# Fitting a helical minibinder to a DUF1801 protein

This site asks a binder to cover nonpolar side chains while accommodating the charged ones beside them. Burying a greasy surface is generally favorable, but taking a charge out of water is costly unless it finds a partner. The target is a DUF1801 domain-containing protein from a Euryarchaeota archaeon, and the binder is a 69-residue minibinder that faces it with two helices. All structures and outcomes here are computational predictions, not experimental measurements.

Target sequence: MKNDKFVFLWSQIVELVKLECEGLNIIREQPGDLRIETLEGRPFVTIRIQRRHVGVYLLPLYYHQHLITKYIDELRKGKTTLYFTQNTNVDEVEIRNLIQNCRTMIGRY

Starting binder: HSSSSSSSSSELLEEWRRARRRLMNSREQFLRMMAEGGLSAEEVMRMAEQIAEQRQELVKAAIEVLAAQ

On the binder's first helix, W16 rests against target W10, E29, Q30 and P31, while R20 and R27 form salt bridges with target E29 and E15. On the second helix, R55 also pairs with E15, V59 and I63 cover the target's helical patch of D4, V7 and F8, and A62, V65 and L66 surround the target's loop residue P31.

Every substitution is in the binder. Each mutant is compared with the parent sequence, meaning the best design so far, and replaces it only if the modelled interface improves.

## L13K, A62L and L66S

With L13K, A62L and L66S, the modelled interface deteriorates sharply. In the parent sequence, A62 and L66 pack against target P31 and L13 grazes it, whereas the mutant has no reliable binding pose. Added charge, added bulk and lost nonpolar surface all arrive around one proline, and any of them could be responsible.

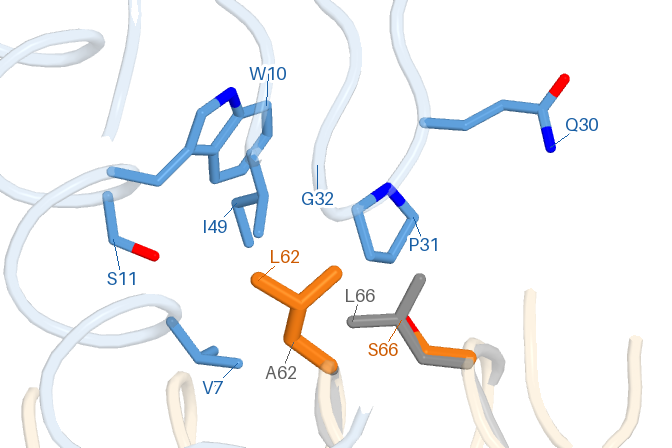
L66S and A62L overlaid on the parent's pose near target V7, W10 and P31, with old side chains gray, new ones orange and target residues blue. The close-ups each come from a single predicted structure, whose polar contacts are dashed; a bond that most other predictions lack is treated as absent in the text.

## R27T

R27T leaves the modelled interface about the same. This first-helix position gives up its salt bridge to target E15 and touches target L19 instead. The ion pair seems replaceable, perhaps because binder R55 also partners E15.

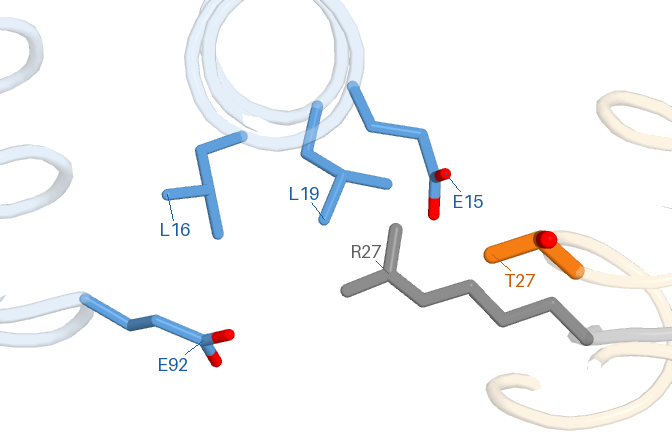
R27T beside target E15, L16 and L19.

## L23K, R55E and V59F

Combining L23K, R55E and V59F makes the modelled interface deteriorate badly. No dependable pose emerges. Binder L23 only brushes target E15 in the parent, but R55 pairs with it, so R55E plausibly turns attraction into repulsion. Phenylalanine at 59 may also crowd target V7 and F8, where valine fits.

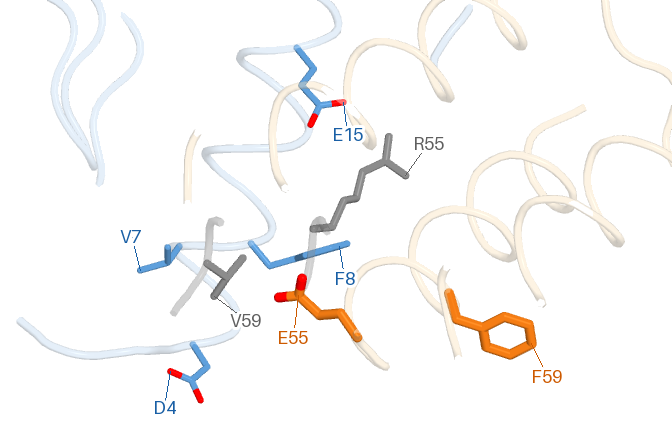
V59F and R55E overlaid on the parent's pose, with target V7, F8 and E15.

## M24D and L31H

The modelled interface improves with M24D and L31H. On the first helix, M24 has no lasting target contact, while D24 forms a salt bridge with target K18. Binder position 31 makes no stable contact before or after. The new ion pair is the likelier cause, though it is not tested alone, and the gain comes despite binder R55 and V59 losing their packing on target F8 and V7, respectively. Both substitutions enter the parent sequence.

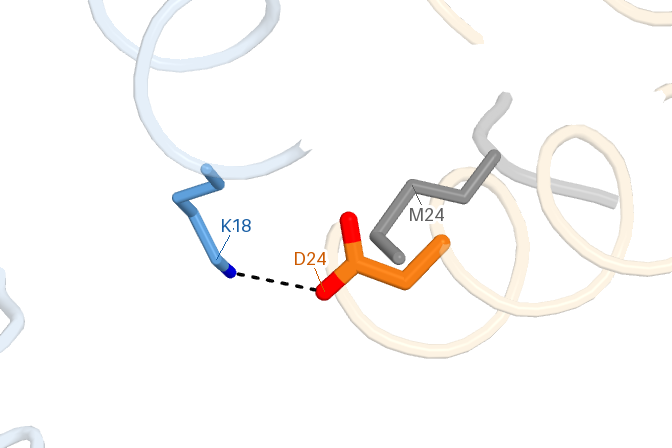
M24D next to target K18.

## R27L

On its own, R27L improves the modelled interface and is kept. Arginine here touches target E15 and L19 and pairs with the glutamate, whereas leucine simply packs against E15. A glutamate has nonpolar carbons beneath its charged tip, and leucine may cover them at less cost than a flexible, strongly hydrated arginine.

Neighboring contacts shift too. Binder R17 gains a hydrogen bond to the backbone of target E29, R20 loses its salt bridge to E29, and D24 now sits near that like charge.

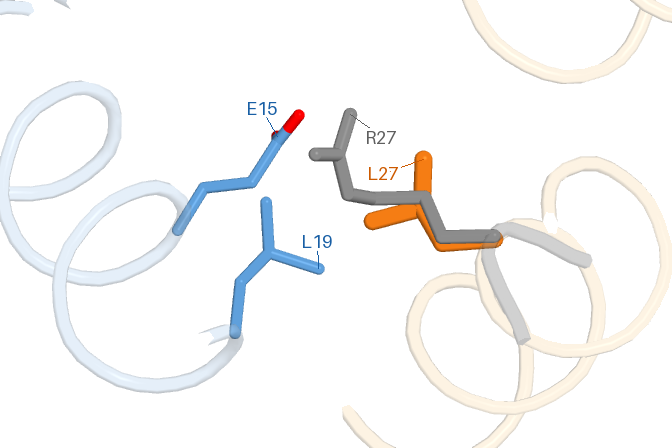
R27L with target E15 and L19.

## H31V, I63N and V65Y

H31V, I63N and V65Y together make little difference to the modelled interface. Binder position 31 stays out of steady contact. N63 keeps touching target V7 and hydrogen-bonds to D4, while Y65 lies against target P31 as valine does. These two second-helix positions appear tolerant, although opposing effects could be cancelling.

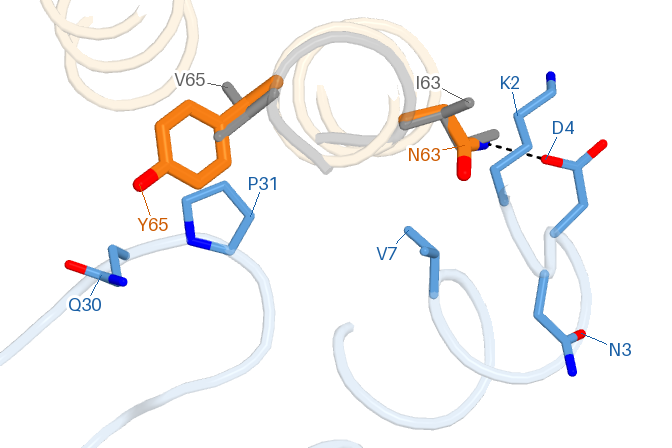
I63N and V65Y near target D4, V7, Q30 and P31.

## L13M and L58F

Introducing L13M and L58F improves the modelled interface, and both are carried forward. Binder position 13 shifts its contact from target Q30 to P31. On the second helix, L58 has no steady partner, but F58 reaches target W10 and S11, plausibly because its broad ring spans a gap that leucine leaves open.

Meanwhile, binder R20 regains its salt bridge to target E29 and takes over the backbone hydrogen bond from R17, and W16 loses contact with target W10. Neither substitution can be given sole credit.

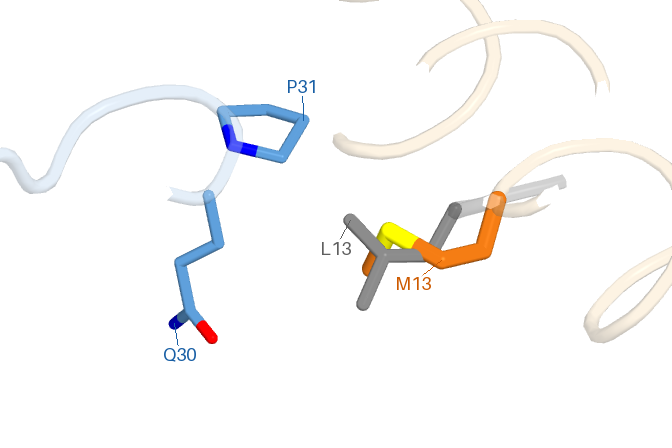
L13M beside target Q30 and P31.

## D24S, A62Y and I63V

The modelled interface deteriorates severely under D24S, A62Y and I63V. The mutant cannot be placed on the target with confidence. Serine removes the charge that pairs with target K18, valine offers less surface to D4 and V7, and tyrosine puts a large ring where alanine meets P31. Crowding at binder position 62 is a reasonable suspicion, since A62L also belongs to a mutant without a clear pose.

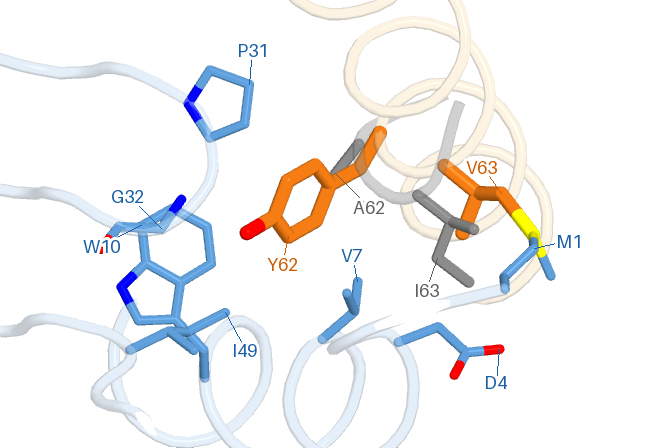
A62Y and I63V among target D4, V7, W10 and P31.

## R20E and R55Q

R20E with R55Q causes the modelled interface to deteriorate greatly. The parent's arginines pair with target E29 and E15, and R20 also bonds to the E29 backbone. The mutant, which has no convincing pose, sets an acid opposite one glutamate and a neutral amide opposite the other. Lost charge complementarity is the natural reading.

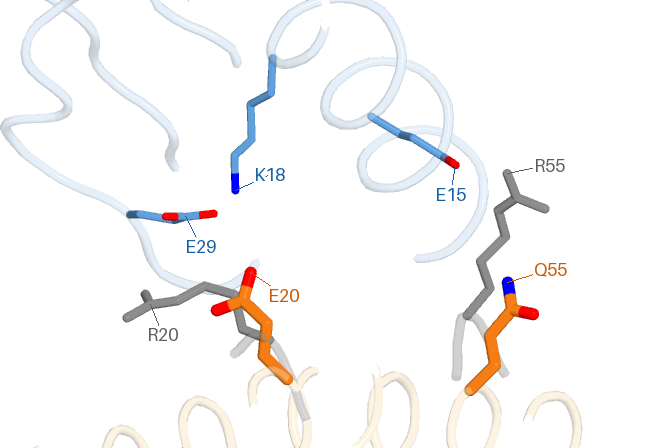
R20E and R55Q with target E15, K18 and E29.

## S8T and V59I

After S8T and V59I, the modelled interface is essentially unchanged. Binder position 8 lies in a loop and has no regular target contact either way. I59 retains valine's packing on target F8 and also reaches S11, but an extra contact need not bring a gain. The parent sequence stands.

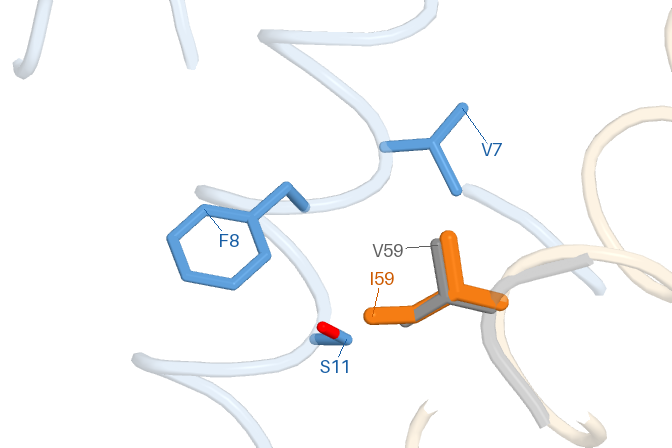
V59I against target V7, F8 and S11.

## M33K

M33K has no appreciable effect on the modelled interface. Neither side chain at this first-helix position engages the target, so the added charge presumably has little to act on.

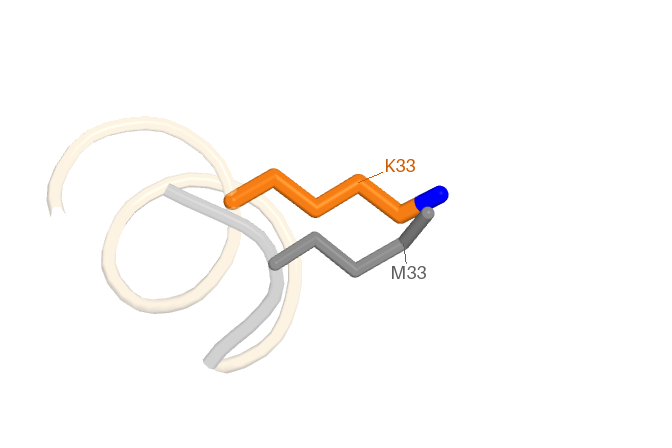
M33K, with no target residue near enough to be drawn.

## L27H and L66I

With L27H and L66I, the modelled interface deteriorates. H27 still touches target E15 and adds a hydrogen bond to it, while I66 touches target P31 as leucine does. The contacts alone do not explain the loss. Histidine may be costlier to remove from water, or isoleucine's branching near the backbone may suit the helix or the proline less well.

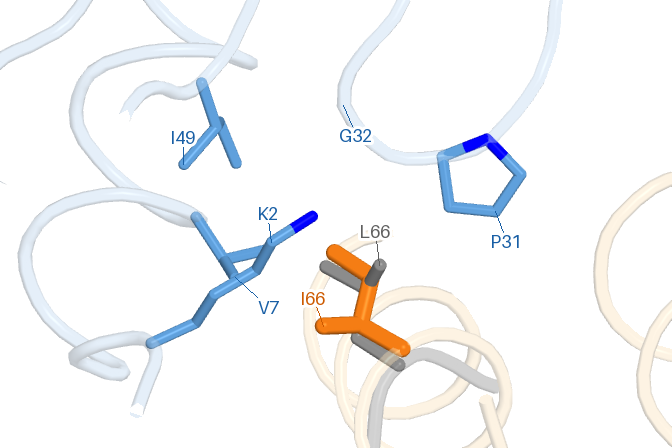
L66I near target V7, P31 and G32.

## R55V

R55V alone is enough for the modelled interface to deteriorate drastically. Valine cannot reproduce the salt bridge to target E15, and no trustworthy pose remains. This isolates the importance of binder R55. Glutamate and glutamine here also appear in mutants that lose their pose, suggesting that the position needs a long, positively charged side chain.

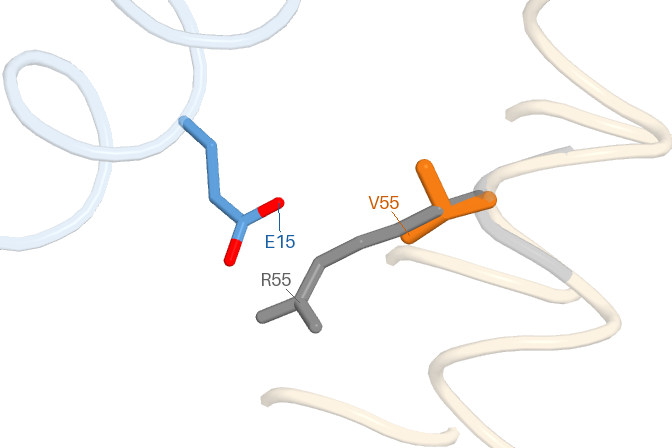
R55V overlaid on the parent's pose beside target E15.

## A62Y and V65N

The pair A62Y and V65N makes the modelled interface deteriorate steeply. Both original residues pack against target P31, and the mutant's placement is uncertain. Asparagine may be too polar for position 65, but this is another loss involving a bulky residue at 62, which strengthens the case for limited room there.

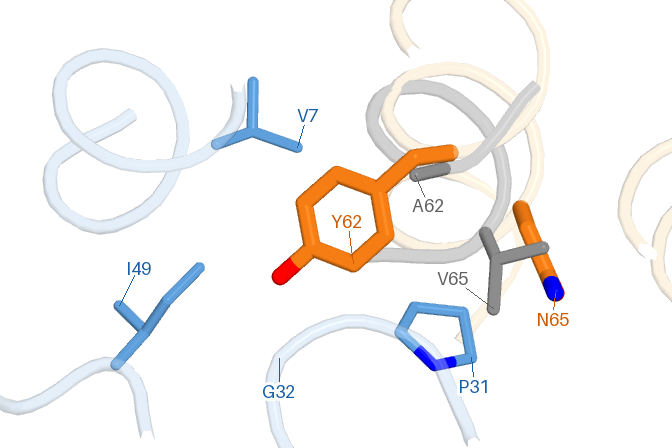
A62Y and V65N near target V7, P31 and I49.

## R20H and H31F

The modelled interface deteriorates heavily with R20H and H31F. H20 still packs against target E29 and hydrogen-bonds to it, but the salt bridge and backbone bond are gone. Binder H31 touches target L19 in the current parent, and F31 does likewise. Suspicion therefore falls mainly on position 20, where a shorter, mostly neutral histidine seems a poor stand-in for arginine.

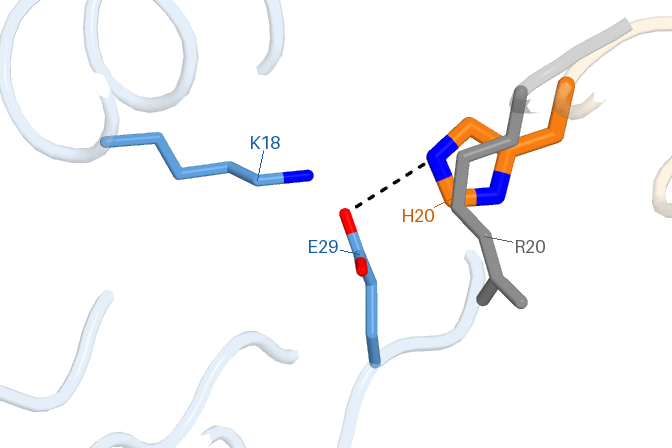
R20H with target K18 and E29.

## L27R and F58L

When L27R and F58L restore two starting residues, the modelled interface deteriorates by a wide margin. R27 recovers its salt bridge to target E15, and binder L23 now touches that glutamate. However, L58 loses the contacts with target W10 and S11, and binder R20 loses its bond to the E29 backbone. The recovered ion pair evidently does not make up for these changes.

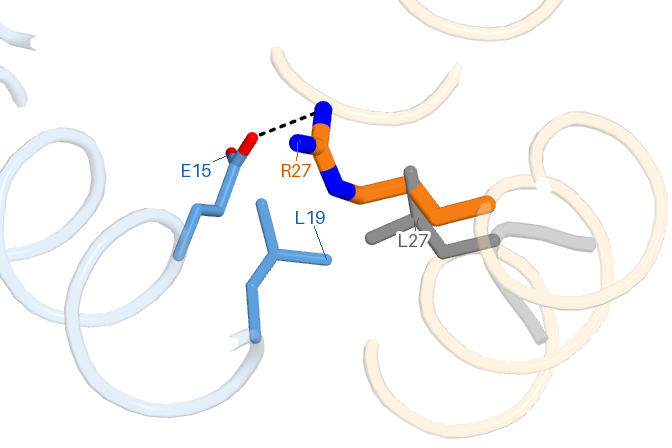
L27R beside target E15 and L19.

## M45A, V59I and A62T

M45A, V59I and A62T improve the modelled interface and join the parent sequence. All lie on the second helix. Position 45 has no steady target contact, and I59 packs on target F8 as valine does. Where A62 touches only target P31, T62 also reaches V7 and W10.

Threonine may be just large enough to fill this space without the crowding suspected for leucine and tyrosine. Since V59I makes little difference when paired with S8T, A62T is the probable contributor, though no mutant isolates it.

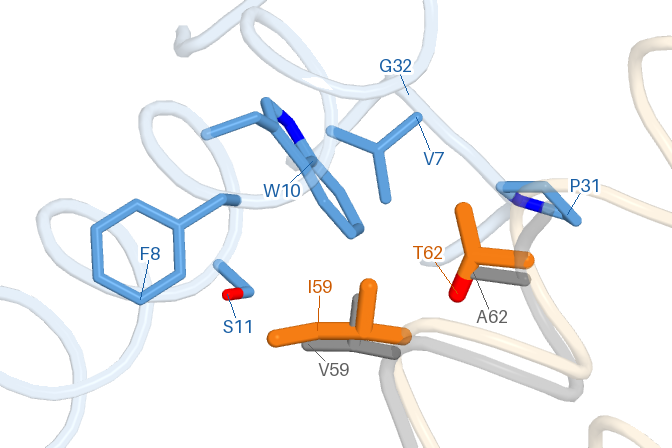
A62T and V59I among target V7, F8, W10 and P31.

## V44A and A48Q

The modelled interface holds level with V44A and A48Q. Neither second-helix position makes lasting contact with the target before or after, which fits the lack of effect.

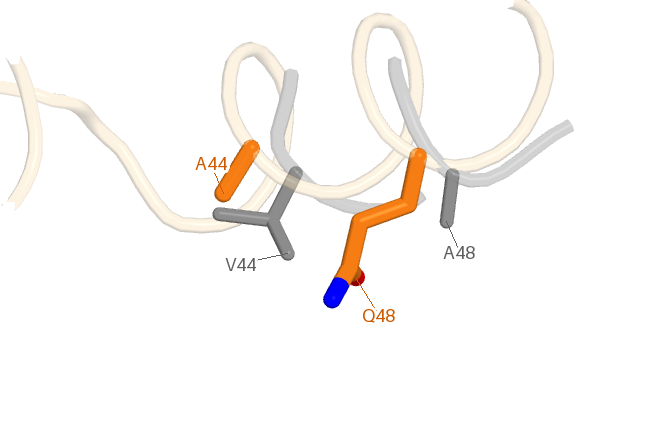
V44A and A48Q, with no target residue close enough to show.

## S2D, M34R and A48Q

S2D, M34R and A48Q leave the modelled interface much as it is. These positions lie in a binder loop, the first helix and the second helix, respectively, and none engages the target steadily. Charges added here seem to matter little.

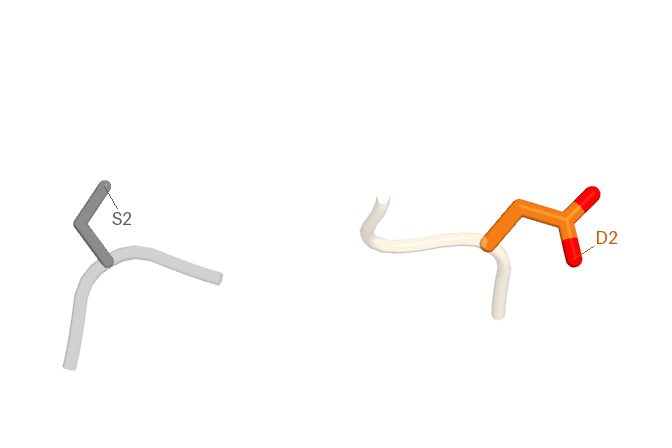
S2D, with the old binder overlaid on the new pose and no target residue within drawing range.

## The resulting design

The best design carries L13M, M24D, R27L, L31H, M45A, L58F, V59I and A62T. Its modelled interface improves greatly over the starting one and is predicted with confidence.

Final binder: HSSSSSSSSSELMEEWRRARRRLDNSLEQFHRMMAEGGLSAEEVARMAEQIAEQRQEFIKATIEVLAAQ

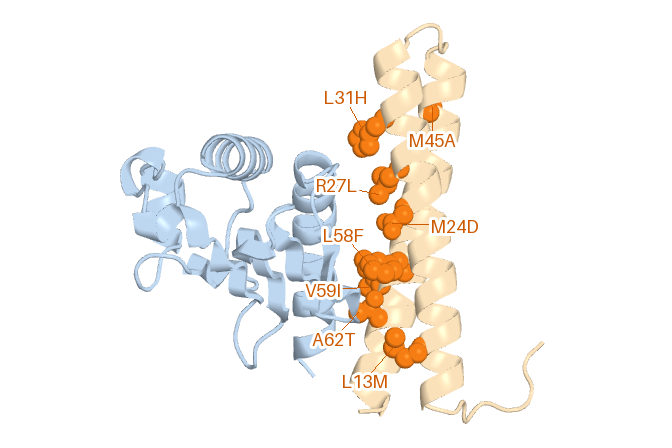
The whole final complex, with the target pale blue, the binder pale orange and side chains that differ from the start as orange spheres.

## What this target wants from a binder

The predictions favor well-placed charges beside closely fitted packing. Binder R55 should face target E15, the requirement most directly tested, and R20 should meet both the side chain and backbone of target E29. An acid at binder position 24 appears to suit target K18. At 27, leucine is preferred to a second arginine against E15.

For packing, the models favor an aromatic residue at binder position 58 against target W10 and S11, valine or isoleucine at 59 against F8, and a small residue such as threonine at 62 between V7, W10 and P31. Binder M13, W16, V65 and L66 complete the cover around P31, although W16 is never varied. Positions 63 and 65 seem to allow some variety, and those away from the target appear permissive.

The changes to avoid, by these predictions, are removing or reversing the positive charge at binder position 20 or 55, putting a bulky residue at 62, and giving up good packing merely to add a polar contact.